The target is a dehydrogenase from Brevibacterium.

Target sequence: MGFAKFFQGLRKKEPQPDDLYGTGVWRQHRDRFNRAVDRFFVTTSRLHEEAHAGAKTNDPHVAAAEQLAALTHTLNQVAQQVDDCARTLHAHAPVNEQTIPAQVRTQVGTLPELMSRAATKVAEAAQAAAMVRAQVRTTSGGVAENSATVPGQVAGVSAAQRYVGDAARLVEECHAIAARIASSDTSK

Starting minibinder sequence: DDDSVERRLSFLLRLVPYAAHRKRAGDDEAADELLAHIIHYYARVAARSGGSPEAREVRRSLFSLRR

The predicted pose of the binder on its target:
């Protein structure tokens, strides 16, 4: 282990989340959303690995895993939008406490509720993915019959797709509100 | 088989940009946790197919992100 390699590890000086998003309500919504996305990604990654282990050609478990894996691309984009939204709000309508002041509430309208609902939708998508994963694990253990096949997995995949779509639409609405606030704020 | 390996590597390549985003946003702990999952999955795939162009691309992406 070289001395220079140790100092490379000490060079890291990245922006801190407190600086980007504050320490209050915008940060809390951003963090909650990101935790739900993280859960979906980890669950989907584990499912993807398990479905491919011992998989056959045209395996329906692999098909379900691939459909859920496709949602990670969408959620990556949505998560970037949430971070952008929270950063914009911190810059133009900062709140470094848990309660939103009345003048900020007037500016943002329903944005905090939209963000909270978006995080809930992603959490529900993660739960749907977890249910599909449980079905794959049960079948891979050799206990389940042929009935563990398509209907339950189709329902879980369809639910996750709907929940991710709902989250994307809610975040687009949050983005639009934040953009209006940014464009009307002369302090930017 | 080879198709399965390619799909697994392709999926891993799609996860890396999200981990990179979390790192640039200052969420080092979350990024490192996701990278640990990616690295573990990659290691099992690479034991079978580590010389493929896809496997090398994943390895390069992971290596650059950890820097």
């Amino acid at each position: 282990m070289g001395f220079a390699k140790f100092f490379q590890g000490l060079r890291k000086k990245e922006p801190q989340p407190d600086d980007l998003y504050g320490t209050g309500v915008w940060r809390q919504h951003r963090d909650r959303f990101n935790r739900a996305v993280d859960r979906f990604f980890v669950t989907t990654s584990r499912l993807h690995e398990e479905a491919h282990a011992g998989a056959k050609t045209n395996d329906p478990h692999v098909a379900a895993a691939e459909q859920l894996a496709a949602l990670t691309h969408t959620l990556n984009q949505v998560a970037q939008q949430v971070d952008d939204c929270a950063r914009t709000l911190h810059a133009h309508a900062p709140v470094n406490e848990q309660t939103i002041p009345a003048q900020v509430r007037t500016q943002v309208g329903t944005l905090p509720e939209l963000m909270s609902r978006a995080a809930t939708k992603v959490a529900e998508a993660a739960q749907a993915a977890a249910m599909v994963r449980a079905q794959v694990r049960t079948t891979s253990g050799g206990v389940a019959e042929n009935s563990a096949t398509v209907p339950g997995q189709v329902a879980g995949v369809s639910a996750a797709q709907r929940y991710v779509g709902d989250a994307a639409r809610l975040v687009e609405e949050c983005h639009a509100i934040a953009a209006r606030i940014a464009s009307s704020d002369t302090s930017k | 088989d080879d198709d399965s390996v390619e799909r697994r590597l392709s999926f891993l390549l799609r996860l890396v940009p999200y981990a990179a985003h979390r790192k640039r946003a200052g969420d080092d702990e979350a990024a490192d946790e996701l990278l640990a999952h990616i690295i573990h999955y990659y290691a099992r795939v690479a034991a079978r197919s580590g010389g493929s162009p896809e496997a090398r691309e994943v390895r390069r992406s992971l290596f650059s992100l950890r820097r």

All structures and outcomes here come from comparing computed models, not from measurement.

The first candidate carries Arg14→Glu/Tyr41→Asn. In the starting binder, which serves as the template, Arg14 only grazes target Ala69, while Tyr41 packs against and hydrogen-bonds to target His48 and Glu49. For this variant, the predicted interface is better. Glu14 hydrogen-bonds to target His73, and Asn41 has no lasting partner. Binder Arg8 gains a salt bridge to target Glu49, perhaps using space the tyrosine vacates, and binder His37 gains a hydrogen bond to target Ser45. Neither edit can be credited alone, and both enter the template.

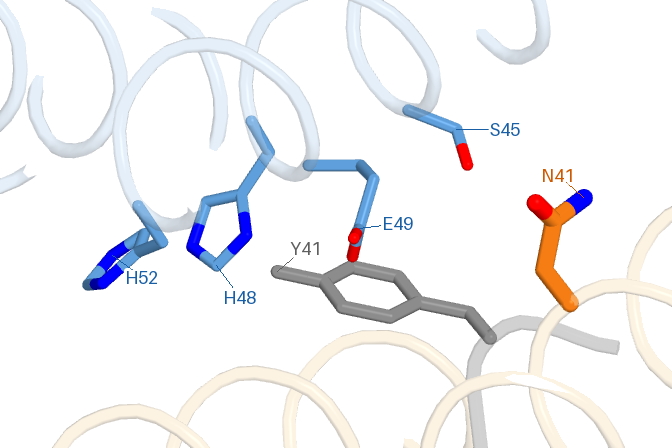
Tyr41→Asn beside target Ser45, His48, Glu49 and His52, with the old side chain gray, the new one orange and target residues blue. Dashes in these pictures mark polar contacts in a single prediction; the text goes by what most predictions agree on, which may be fewer bonds.

Next comes His37→Arg/Leu65→Gln. His37, on the binder's second helix, hydrogen-bonds to target Ser45, and Leu65, on the third, rests against target Phe7. Relative to the template, the pair makes the predicted interaction much weaker. Arg37 lies against target Val42, Ser45 and Arg46 without the hydrogen bond, and Gln65 merely brushes target Leu10. Repulsion between the arginines and the loss of a hydrophobic contact may both contribute.

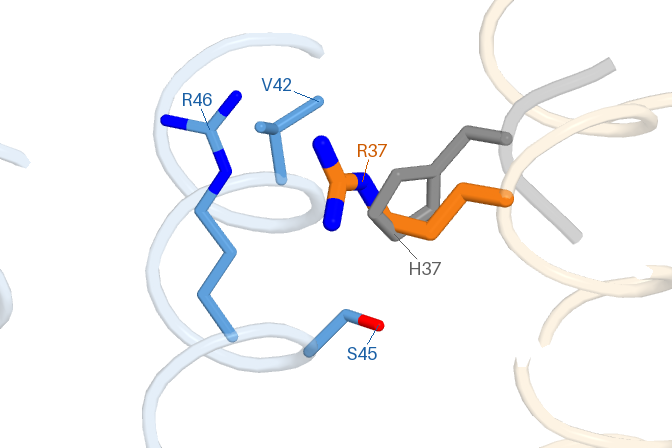
His37→Arg with target Val42, Ser45 and Arg46.

Leu15→Lys/Ala20→Ile alters the first helix, where Leu15 sits against target Phe41 and Thr72, and Ala20 against target Leu10. Modelled binding deteriorates sharply after these edits. The binder can no longer be placed reliably, so its new contacts are unknown. Burying a charged lysine against an aromatic ring could be costly, as could fitting isoleucine into an alanine's space.

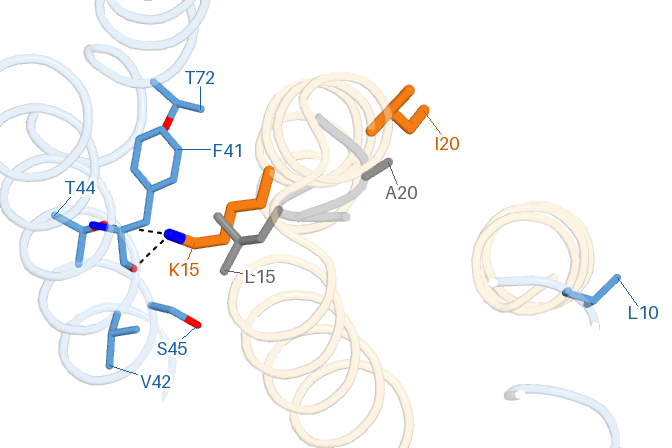
Leu15→Lys/Ala20→Ile with nearby target residues, including Leu10, Phe41 and Thr72.

In Arg7→Glu/Glu14→Tyr, the outgoing arginine touches target His52 and forms a salt bridge with target Glu66, while the outgoing glutamate hydrogen-bonds to target His73. This candidate is predicted to underperform the template by a wide margin. No dependable arrangement of the complex emerges. Placing a negative charge opposite Glu66 is a plausible cause, though the tyrosine may share responsibility.

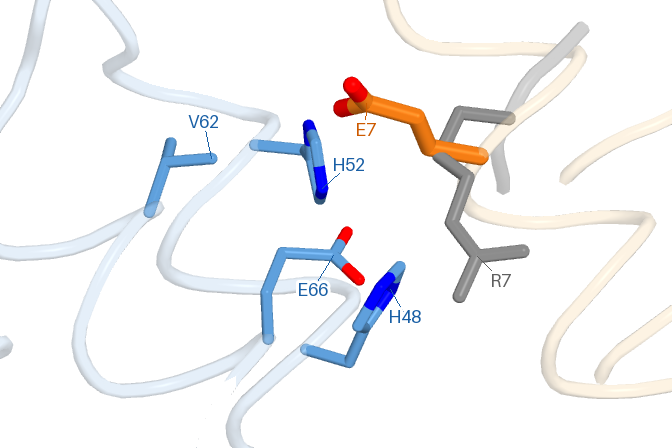
Arg7→Glu with target His48, His52, Val62 and Glu66.

His21→Arg replaces a first-helix histidine that lies against target Gln80 and Asp83 and hydrogen-bonds to the latter. The prediction for this edit is improved binding relative to the template. Arg21 forms a salt bridge with Asp83 and hydrogen-bonds to Gln80 and to both the side chain and backbone of target Asn76. Its reach, positive charge and multiple hydrogen-bond donors probably suit this polar patch. Arg21 joins Glu14 and Asn41 in the template.

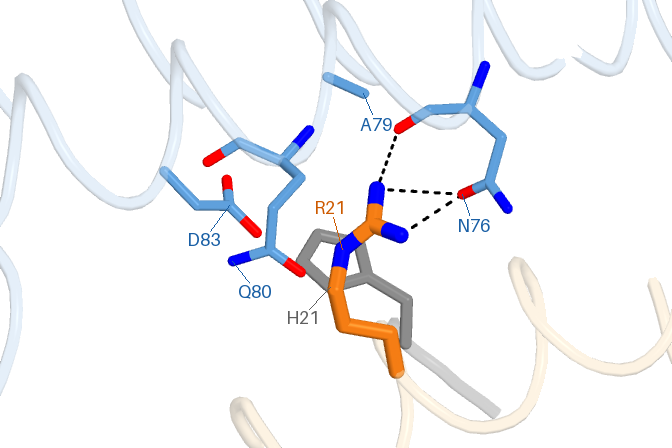
His21→Arg with target Asn76, Ala79, Gln80 and Asp83.

Asp27→Glu lengthens a binder loop residue that pairs with target Arg30 and lies near the like-charged target Asp31. Next to the template, this variant is expected to bind worse. Glu27 keeps both the attraction and the repulsion, so local contacts do not explain the result. Elsewhere the binder gains packing against target Phe3 and Phe6, but its Tyr18 and Arg21 lose contacts with target Asn76.

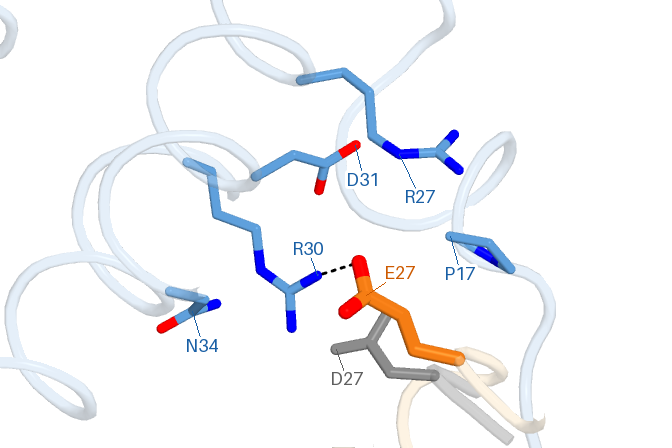
Asp27→Glu with target Pro17, Arg27, Arg30, Asp31 and Asn34.

Arg24→Ala/Ala25→Thr changes the end of the first helix. Arg24 has no persistent partner, and Ala25 lightly touches target Pro15, Pro17, Leu20, Tyr21 and Arg30. For this candidate, the computed interface is far worse. Ala24 skims Pro15 and Thr25 hydrogen-bonds to Arg30, while binder Arg21 loses its hydrogen bond to target Gln80. A branched threonine may crowd a site that fits alanine, but the effects of the two edits cannot be separated.

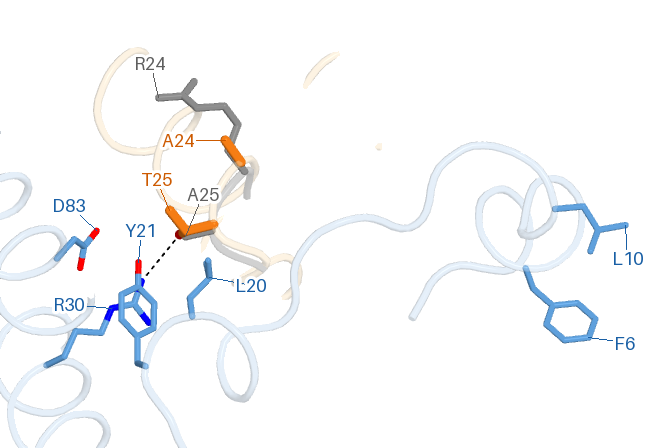
Arg24→Ala/Ala25→Thr with nearby target residues, including Leu20, Tyr21 and Arg30.

Arg8→Trp exchanges a first-helix residue that forms a salt bridge with target Glu49 and leans on target His52. Compared with the template, the edit makes the modelled interaction weaker. Trp8 spreads across target His48, Glu49 and His52, but the salt bridge disappears, as does the hydrogen bond from binder Ser4 to His52. Added aromatic surface apparently does not repay these polar losses.

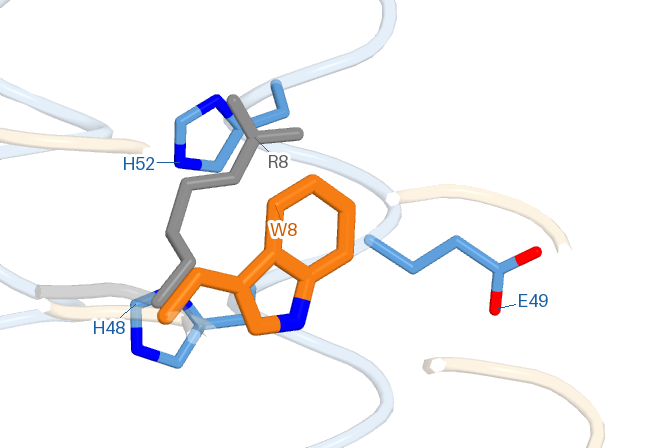
Arg8→Trp with target His48, Glu49 and His52, the old binder superimposed on the new pose.

Arg7→Leu returns to the arginine that contacts target His52 and pairs with target Glu66. Predicted binding deteriorates greatly after the edit. Leu7 still touches both residues but cannot form the salt bridge. Together with the earlier candidate containing Glu7, this suggests that the position needs positive charge as well as packing.

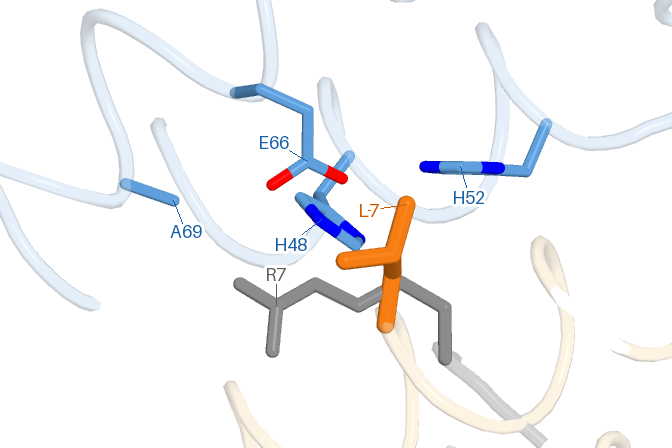
Arg7→Leu with target His48, His52, Glu66 and Ala69.

Tyr18→Phe removes a hydroxyl group from the first helix. Tyr18 nestles among target Val37, Phe41, Asn76 and Ala79, and hydrogen-bonds to target Asp38 and the backbone of target Asn34. In the prediction, this candidate falls far short of the template. Its placement on the target is too uncertain to assign contacts. Since the ring is retained, the hydroxyl's hydrogen bonds are probably what is missed.

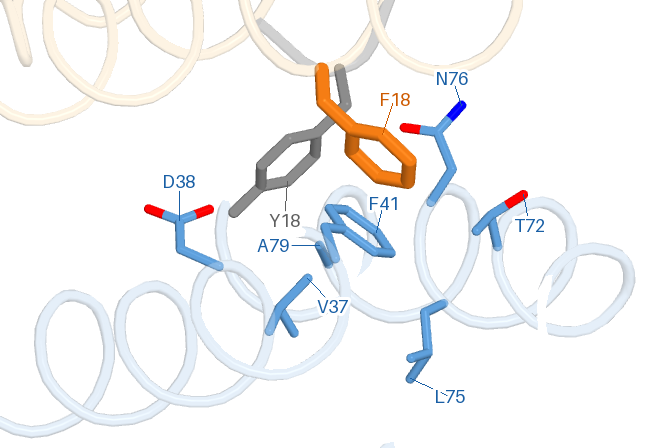
Tyr18→Phe with surrounding target residues, including Val37, Asp38, Phe41 and Asn76.

Tyr18→Trp/Asn41→Tyr enlarges that same packed, hydrogen-bonded ring and restores the starting tyrosine where binder Asn41 has no steady partner. The computed result is much weaker binding than the template's. Trp18 keeps a hydrogen bond to target Asp38 but not to the backbone of target Asn34, and Tyr41 again meets target His48 and Glu49. The binder shifts, and its Arg8 loses the salt bridge to Glu49. Either larger side chain could be displacing it.

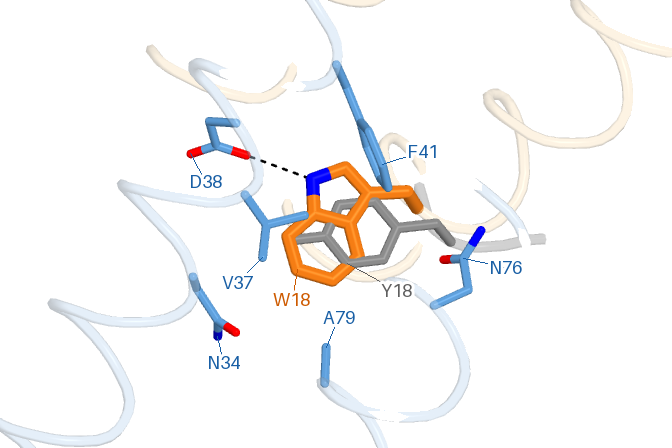
Tyr18→Trp with target Asn34, Val37, Asp38, Phe41, Asn76 and Ala79.

Phe11→Leu concerns a first-helix ring seated among target Ser45, His48, Ala69 and Thr72. Beside the template, this variant is predicted to bind less well. Leu11 reaches the same residues, although binder Arg21 loses its hydrogen bond to target Gln80. The smaller side chain probably fills the site less completely than a broad, flat ring.

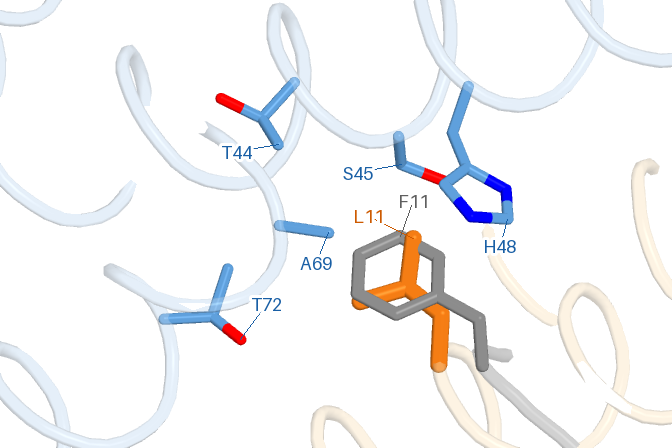
Phe11→Leu with target Thr44, Ser45, His48, Ala69 and Thr72.

Arg21→Tyr replaces the arginine that hydrogen-bonds to target Asn76 and Gln80 and pairs with target Asp83. For this variant, the modelled interface is much poorer. Tyr21 touches Gln80 and hydrogen-bonds to Asp83, much as histidine does, while binder Tyr18 loses its bond to the backbone of target Asn34. Neither ring at position 21 supplies the salt bridge or the bonds to Asn76, which likely explains the preference for arginine.

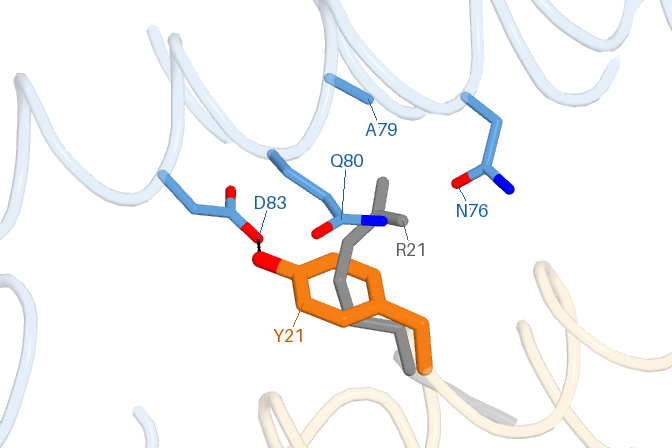
Arg21→Tyr with target Asn76, Ala79, Gln80 and Asp83.

Leu34→Ile moves the branch point of a second-helix side chain in light contact with target Asp38 and Val42. Relative to the template, the edit weakens the predicted interaction. Ile34 presses more closely on Asp38, while binder Arg7 loses its salt bridge to target Glu66. Branching nearer the backbone may nudge the binder, though the link to that distant loss is uncertain.

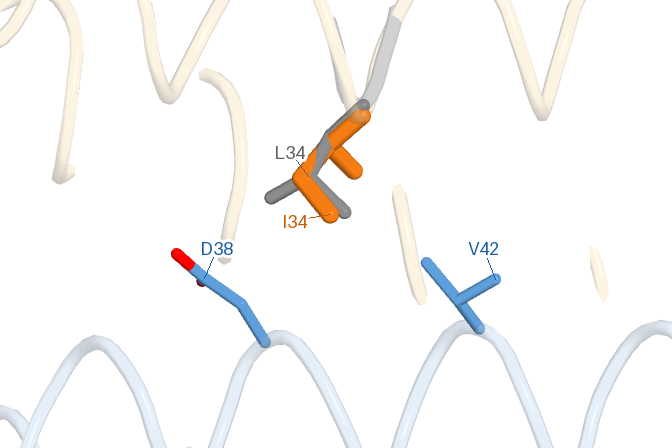
Leu34→Ile with target Asp38 and Val42.

Leu62→Asn puts a polar side chain at a third-helix position with no consistent target contact. Computed binding remains comparable after this edit, and the template keeps its leucine. Asn62 also finds no regular partner, which probably accounts for the tolerance, although other binder residues gain packing against target Phe3 and Phe7.

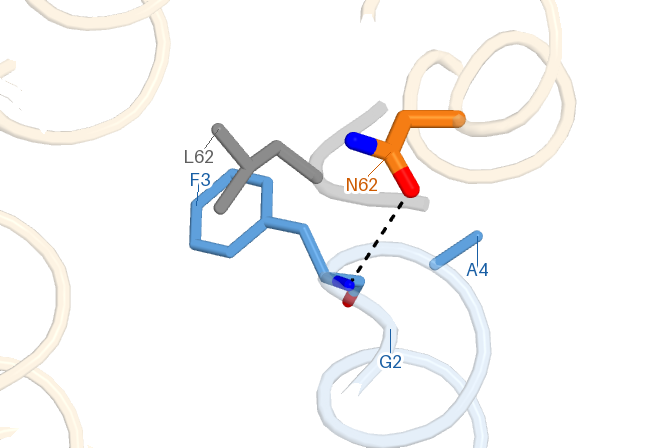
Leu62→Asn with target Gly2, Phe3 and Ala4, the old binder superimposed on the new pose.

Pro17→Ala replaces a proline within the first helix that only grazes target Asn76. This candidate is predicted to underperform the template substantially. Ala17 makes the same faint contact, but binder Arg21 loses its hydrogen bonds to Asn76, and binder Leu15 parts from target Thr72. Alanine usually suits a helix better, yet here proline may impose a bend that positions these side chains.

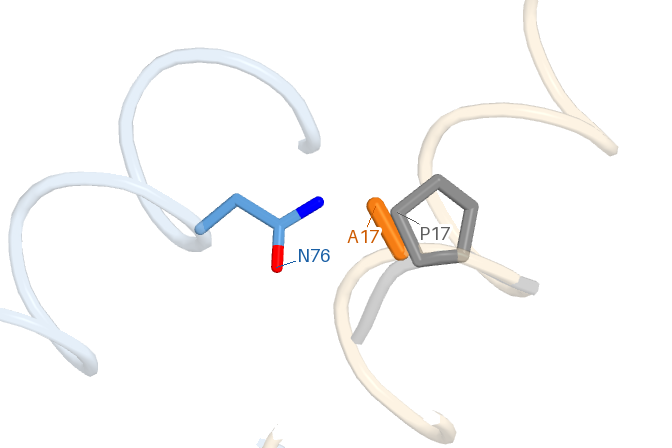
Pro17→Ala with target Asn76.

The best design overall carries Arg14→Glu/His21→Arg/Tyr41→Asn. Its interface is modelled with confidence, and it is predicted to bind far better than the starting design.

Final sequence: DDDSVERRLSFLLELVPYAARRKRAGDDEAADELLAHIIHNYARVAARSGGSPEAREVRRSLFSLRR

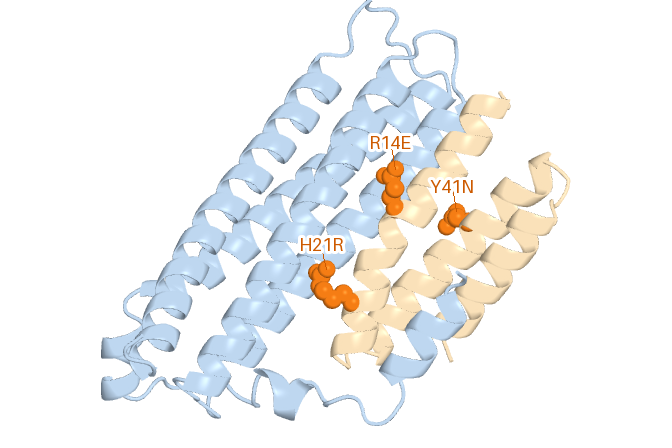
The final complex, with the target pale blue, the binder pale orange and the changed side chains Glu14, Arg21 and Asn41 as orange spheres.

The predictions favor a binder whose first helix carries most of the interface, with a closely packed centre flanked by positive charges. The centre calls for an aromatic ring at position 11, leucine at 15 against target Phe41 and Thr72, and tyrosine at 18 to hydrogen-bond with target Asp38 and Asn34. On the flanks, arginines at 7, 8 and 21 pair with target Glu66, Glu49 and Asp83, respectively. Binder Arg22 and Arg44 add salt bridges to target Asp38 and Glu49, although no edit tests them. Glu14 and Asn41 are favored as a pair, and the support for Leu15, Ala25 and His37 likewise comes only from combined edits.

The models disfavor removing the flanking charges, shrinking binder Phe11 or taking the hydroxyl from binder Tyr18. Less certainly, they disfavor charge at position 15 and positive charge beside target Arg46. They also prefer keeping binder Pro17, Asp27 and Leu34, where seemingly mild edits lower predicted binding and disturb contacts elsewhere along the interface.